The binder covers a patch of strands, flanking loops and a short helical stretch on a peptidase A2 domain-containing protein from a Dehalococcoidia bacterium. This surface mixes exposed tyrosines with polar and charged side chains.

Target sequence: MGQFRISIEVANPADGRFTPVETLVDTGAYYTMLPSSLLESLGLTPSREMRFRVADGSAQTWGVGQALFRIDGLETYSPVAFGPDGVFLLGAVTLEELALIADTTNKRLVPAEEVPAVGVRLAGSDG

Starting binder, a 65-residue miniprotein: SRELLEAFLEEMDNQFSDLDDLIDILEKKVRKGDDEREIEALLESIFRLMQRMRRSMKDFIRRIQ

This is the structural model for those sequences.
């Protein structure tokens, strides 16, 4: 489980004022999820509801909308789930939209075209 | 399998819904006369979403082979 935390910024597209939030990078999560209370305080509202399978195997229904994200100086629009308090997850969709991948060995985000070789072993290099 | 098809259709429906949201934002920004760079960034987001939709379709076709 090579999860790690990173600070990102989120904004309402209507005004573009970014708010920093700390998130857990979780490539096992498809959608980015932030507390509904936080997103609503930014003036965001969901456009639809979606069903999510949570860790205990049950299904939960949460709202989904669009937010503007800024990560390492890169900006993108990305869907975001309006989740429970205390849940701050940076999901695969947002990373793909920025062409970023998680380097779980070095606990950082890197451009998809420049994948670090640190986590790659050559055949027979460690017998 | 029926489960694989149903999951794919749900994924596509969600992706189209995300696209609808971006188009709505685009229309509003164009009507407001927002800065060209903001429009370009939004178009890039739309383009990347479309590429992800194409990947989802290719992945599905691969799985049913």
């Amino acid at each position: 489980m090579g999860q790690f935390r990173i600070s990102i910024e989120v904004a309402n597209p209507a005004d573009g004022r970014f708010t920093p939030v700390e998130t857990l990078v979780d490539t096992g999560a498809y959608y980015t999820m932030l507390p509904s209370s936080l997103l609503e305080s930014l003036g965001l509202t969901p456009s639809r509801e979606m069903r999510f399978r949570v860790a205990d195997g049950s299904a939960q229904t949460w709202g989904v909308g669009q937010a503007l994200f800024r990560i390492d100086g890169l900006e993108t629009y990305s869907p975001v789930a309006f989740g429970p308090d205390g849940v701050f997850l940076l999901g695969a969709v947002t990373l793909e939209e920025l062409a970023l991948i998680a380097d779980t060995t070095n606990k950082r985000l890197v451009p998809a075209e420049e994948v670090p070789a640190v986590g790659v072993r050559l055949a027979g290099s460690d017998g | 399998s029926r489960e694989l098809l149903e999951a794919f259709l749900e994924e596509m429906d969600n992706q189209f819904s995300d696209l609808d949201d971006l188009i709505d934002i685009l229309e509003k920004k164009v009507r407001k006369g927002d800065d060209e760079r903001e429009i370009e960034a939004l178009l890039e987001s739309i383009f990347r979403l479309m590429q992800r939709m194409r990947r989802s379709m290719k992945d599905f076709i691969r799985r049913i082979q």

All structures and changes in binding described here are computed, and none is measured. The binder meets the target with two helices. Each mutant is built on, and compared with, the best binder so far, called the template.

Problem: How does A41V affect the starting binder?

Solution: The modelled interaction gets much stronger, and this mutant becomes the template. Ala41, in the second helix, has no lasting contact, whereas valine rests against target Glu75 and Tyr77. Its branched side chain probably fills space that alanine leaves empty. Binder Arg37 also gains a salt bridge to target Glu75, and binder Asp18 a hydrogen bond to target Gln66.

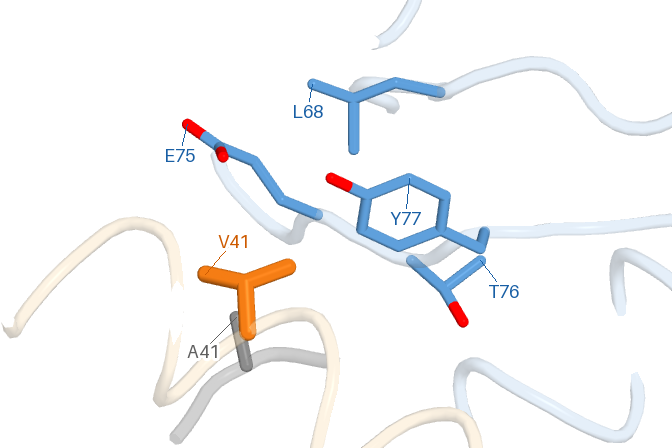
A41V beside target Glu75, Thr76 and Tyr77, with the old side chain gray, the new one orange and target residues blue. In every panel, a dashed line is a polar contact in that particular model; the text follows the consensus of the predictions, so the two can differ.

Problem: What follows from combining N14D, D18E, D21G and E38Q?

Solution: A large predicted loss, so the template stays. In the first helix, Glu18 reaches target Tyr31 but lacks aspartate's salt bridge to target Arg48. Gly21 gives up a second bridge to that arginine, along with hydrogen bonds to target Ser47 and Gln66. Asp14 still touches target Met50, and Gln38 gains a hydrogen bond to target Tyr77. Losing both bridges may be the cost, though no mutation is isolated.

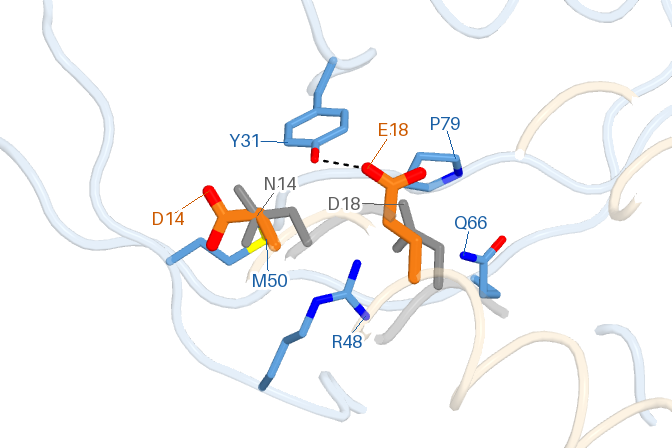
D18E and N14D near target Tyr31, Arg48, Met50 and Gln66.

Problem: How does a mutant with D21E and R52N fare?

Solution: Predicted affinity is much lower, and the pair is discarded. Glu21 preserves the links to target Ser47 and Arg48. In the second helix, however, Asn52 only grazes target Glu96 and Glu97, losing arginine's salt bridge to the latter. A short, neutral side chain probably suits this acidic patch poorly, although Glu21 may share the blame.

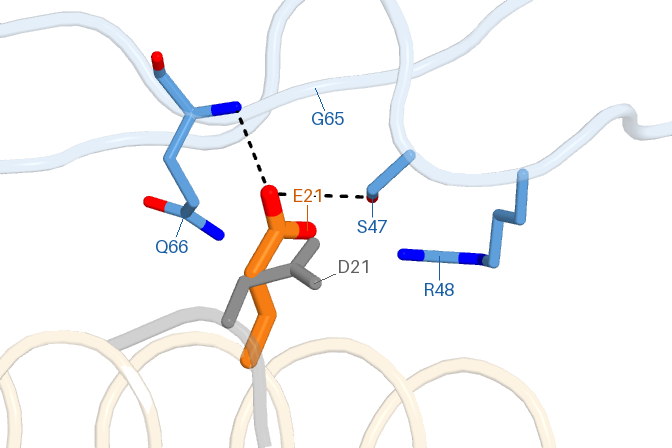
D21E among target Ser47, Arg48, Gly65 and Gln66.

Problem: What is the effect of N14H, D18S, V30I and L42V together?

Solution: The set is predicted to be neutral and is not adopted. Ser18 keeps the hydrogen bond to target Gln66 but loses the bridge to target Arg48, to which His14 now makes a backbone hydrogen bond. Val42 touches target Tyr77 as leucine does, and position 30 stays off the interface. Binder Glu11 also picks up target Tyr30, so gains and losses may cancel.

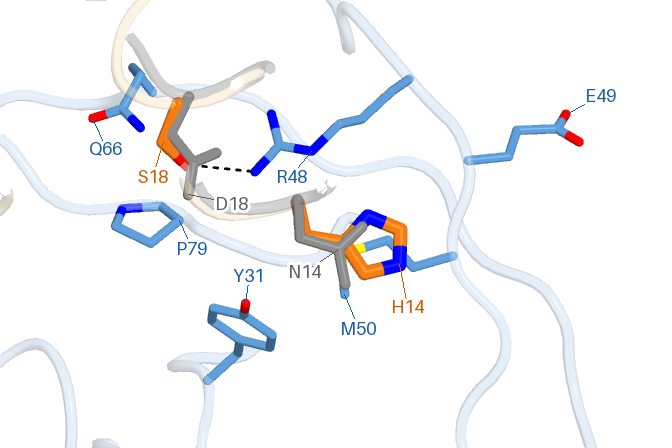
N14H and D18S near target Arg48, Met50 and Gln66.

Problem: What happens with L42A and Q51R?

Solution: This pair is predicted to be beneficial and joins the template. Ala42 retains leucine's contact with target Tyr77, position 51 has no steady partner before or after, and binder Glu11 gains a hydrogen bond to target Tyr30. Less bulk beside Tyr77 may let the helices settle more closely, but neither mutation can be credited alone.

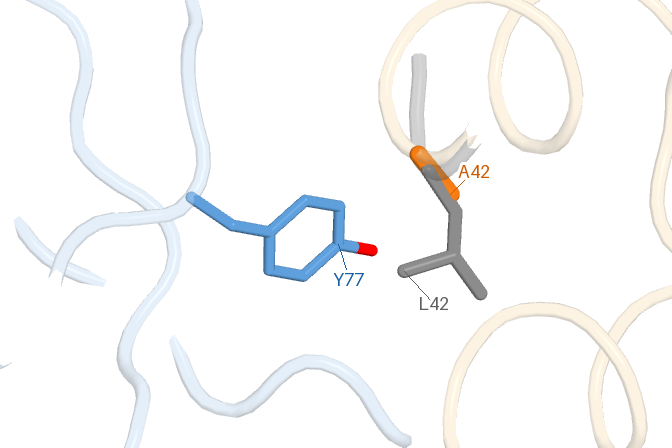
L42A next to target Tyr77.

Problem: What does L4I do?

Solution: Predicted affinity is essentially unchanged, and Leu4 stays. Neither leucine nor its isomer engages the target from this early position in the first helix.

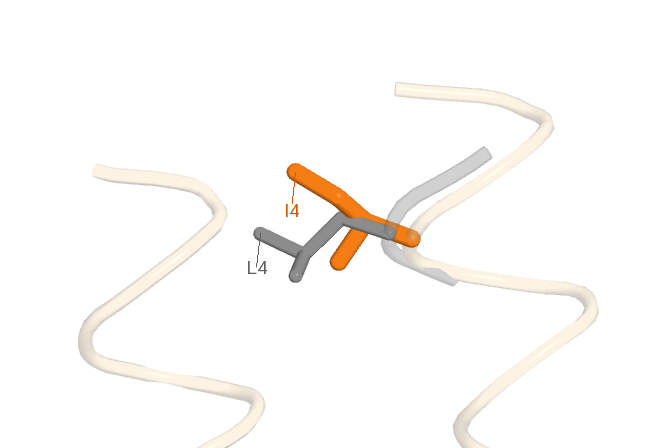
L4I, with no target residue near enough to draw.

Problem: How do E11M and K32W compare with the template?

Solution: The modelled interaction gets weaker, so both are dropped. Glu11 touches target Tyr30 and hydrogen-bonds to it, while methionine does neither. Position 32 has no steady contact here as lysine or tryptophan. The missing polar link is a plausible cause, though an indirect effect of tryptophan remains possible.

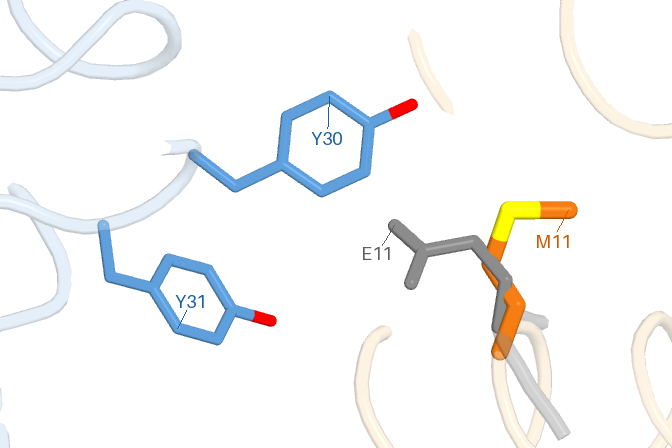
E11M near target Tyr30 and Tyr31.

Problem: What is the result of M50L?

Solution: It is predicted to be tolerated, without benefit, and the template stands. Binder position 50, in the second helix, makes no lasting target contact with either nonpolar side chain.

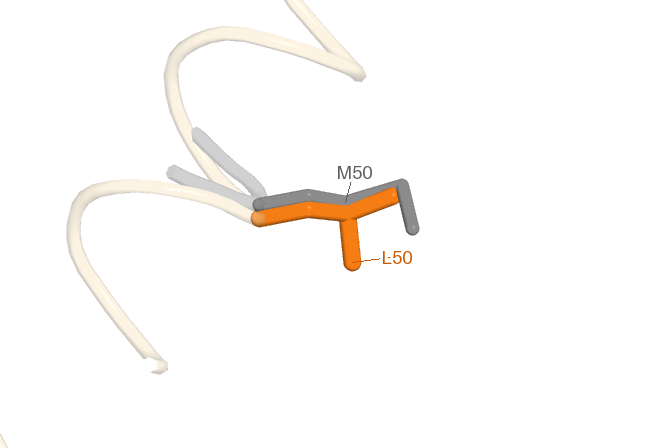
M50L, with no target residue within drawing range.

Problem: What comes of S17D, D21V, M57V and K58E?

Solution: They bring a predicted gain, and all four are carried forward. Ser17 merely touches target Arg48, whereas Asp17 forms a salt bridge with it and a hydrogen bond to target Ser47. These are the links that position 21 surrenders on becoming valine, which still leans on target Gln66. The acid has effectively moved one helical turn, perhaps to a better angle, and binder Asn14 adds a hydrogen bond to the same arginine. Positions 57 and 58 stay clear of the target. The credit belongs to the group.

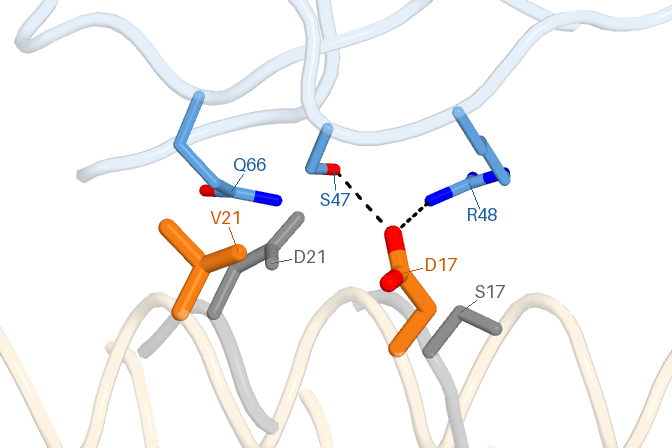
D21V and S17D beside target Ser47, Arg48 and Gln66.

Problem: How does the template respond to A42D?

Solution: The mutation is predicted to be deleterious, and Ala42 remains. Aspartate keeps the contact with target Tyr77 and adds a hydrogen bond, but binder Lys29 abandons target Pro13 for that tyrosine. Partly burying a charge where leucine, valine and alanine all fit probably costs more than the new bonds repay.

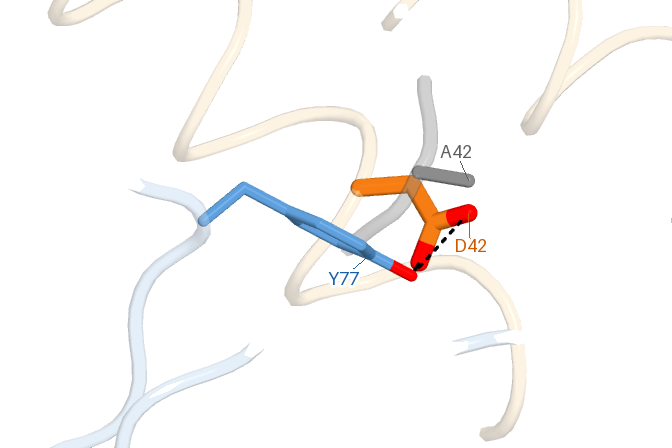
A42D against target Tyr77.

Problem: What do N14Q, V21L, I25M and K29L do together?

Solution: The modelled interaction gets far weaker, and none is kept. Gln14 trades asparagine's hydrogen bonds with target Arg48 for one with target Tyr31, and Leu29 loses lysine's hold on target Pro13. Leu21 and Met25 keep their predecessors' partners. Binder Asp17 also loses its bridge to target Arg48, and binder Glu11 its bond to target Tyr30. Longer side chains may disturb the first helix's fit, but their effects cannot be separated.

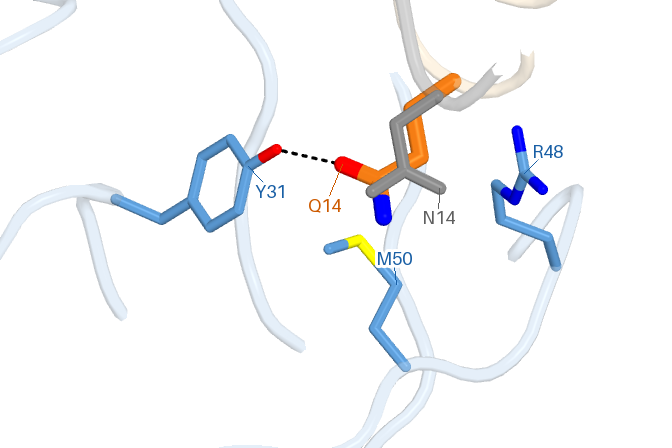
N14Q near target Tyr31, Arg48 and Met50.

Problem: What is the consequence of D18K?

Solution: It is predicted to be highly damaging and is rejected. Asp18 pairs with target Arg48 and hydrogen-bonds to target Gln66, while the lysine mutant cannot be reliably placed on the target. Since serine is accommodated here in an earlier combination, lysine's length and its repulsion of the arginine probably matter more than the missing bridge.

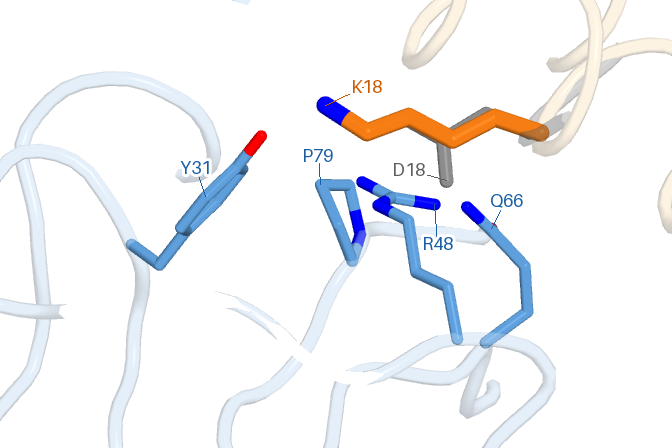
D18K, overlaid on the template's pose, near target Arg48 and Gln66.

Problem: How does the pair R52E and R55Q perform?

Solution: Predicted affinity is sharply lower, so both arginines stay. Arg52 touches target Val93 and bridges to target Glu97. Glutamate keeps a hydrogen bond to target Tyr30 but brings negative charge close to target Glu96 and Glu97, where repulsion is likely. Gln55 loses arginine's bridge to Glu96, and several first-helix hydrogen bonds also vanish.

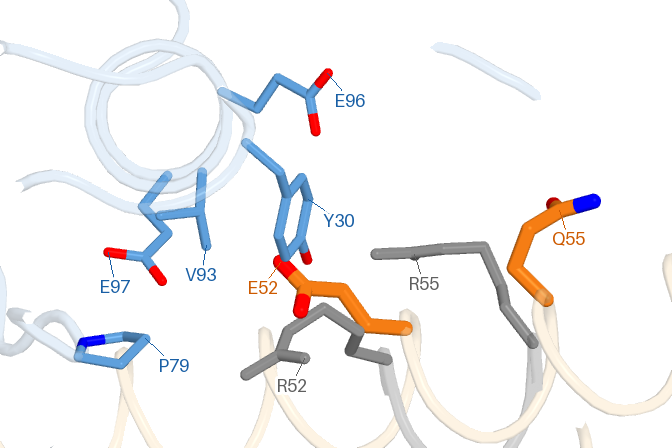
R52E and R55Q facing target Tyr30, Val93, Glu96 and Glu97.

Problem: What does R55Q do alone?

Solution: It is predicted to be neutral and is not taken up. The salt bridge to target Glu96 disappears at little apparent cost, perhaps because it is exposed to water. This points to R52E as the main source of the preceding loss.

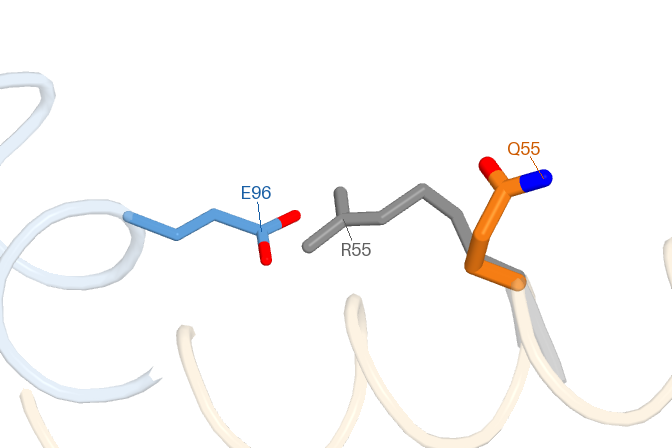
R55Q near target Glu96.

Problem: What is the outcome of K29S?

Solution: The modelled interaction is about as strong as before, and Lys29 stays. Lysine, late in the first helix, touches target Pro13 and hydrogen-bonds to its backbone. Serine makes no steady contact, so this link appears dispensable.

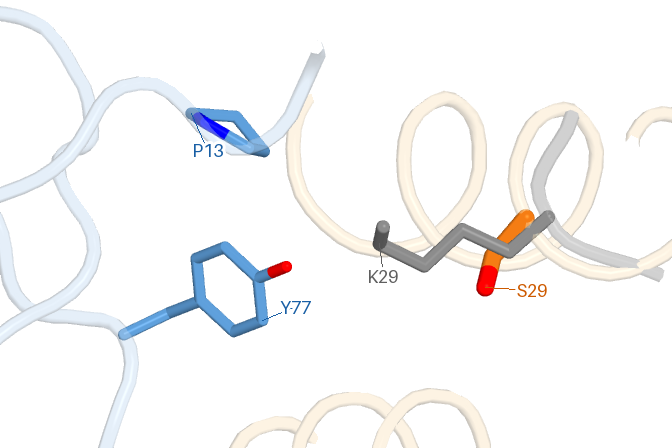
K29S near target Pro13 and Tyr77.

Problem: What results from E11P, V41P, S45W and R55A?

Solution: A large predicted loss, with no dependable bound arrangement, leaves the template in place. In the template, Glu11 bonds to target Tyr30, Val41 rests on target Glu75 and Tyr77, Ser45 hydrogen-bonds to target Thr76 and the Tyr77 backbone, and Arg55 pairs with target Glu96. Prolines may distort both helices, and tryptophan is probably too bulky for serine's place, but no single culprit is established.

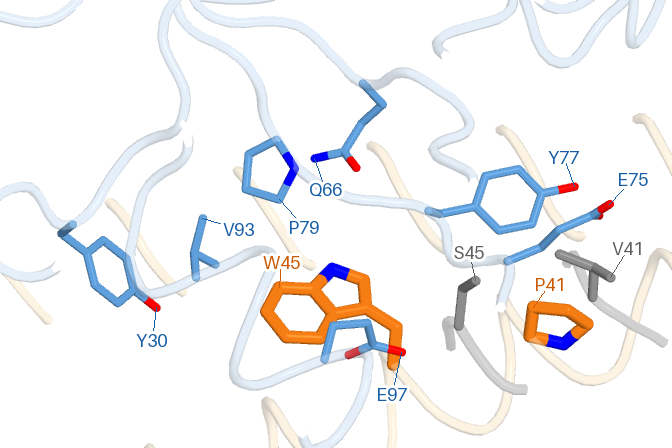
S45W and V41P near target Glu75, Tyr77 and Pro79.

The best design overall carries S17D, D21V, A41V, L42A, Q51R, M57V and K58E. Its interface is modelled with confidence, and its predicted affinity is much higher than the starting binder's.

Final sequence: SRELLEAFLEEMDNQFDDLDVLIDILEKKVRKGDDEREIEVALESIFRLMRRMRRSVEDFIRRIQ

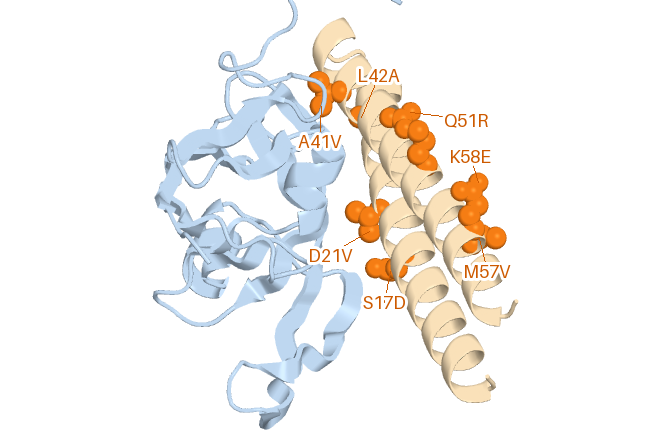
The final complex, with the target pale blue, the binder pale orange and the side chains that differ from the start as orange spheres.

The predictions favor compact nonpolar residues around target Tyr77: valine at binder position 41, the clearest single gain, and alanine at 42. Binder Leu22, Ile25 and Ser45 complete that contact, with the serine bonding to the target strand.

Around target Ser47, Arg48 and Gln66, they favor short polar and acidic groups, namely binder Asn14, Asp17 and Asp18, with Val21 alongside. Target Glu97 calls for positive charge from binder Arg52 and also contacts binder Arg48, which is never varied. Binder Glu11 may help through target Tyr30, while Lys29 and Arg55 each appear replaceable.

The predictions argue against lysine at binder position 18, an acid at 42 or 52 and, less certainly, helical prolines or a bulky residue at 45.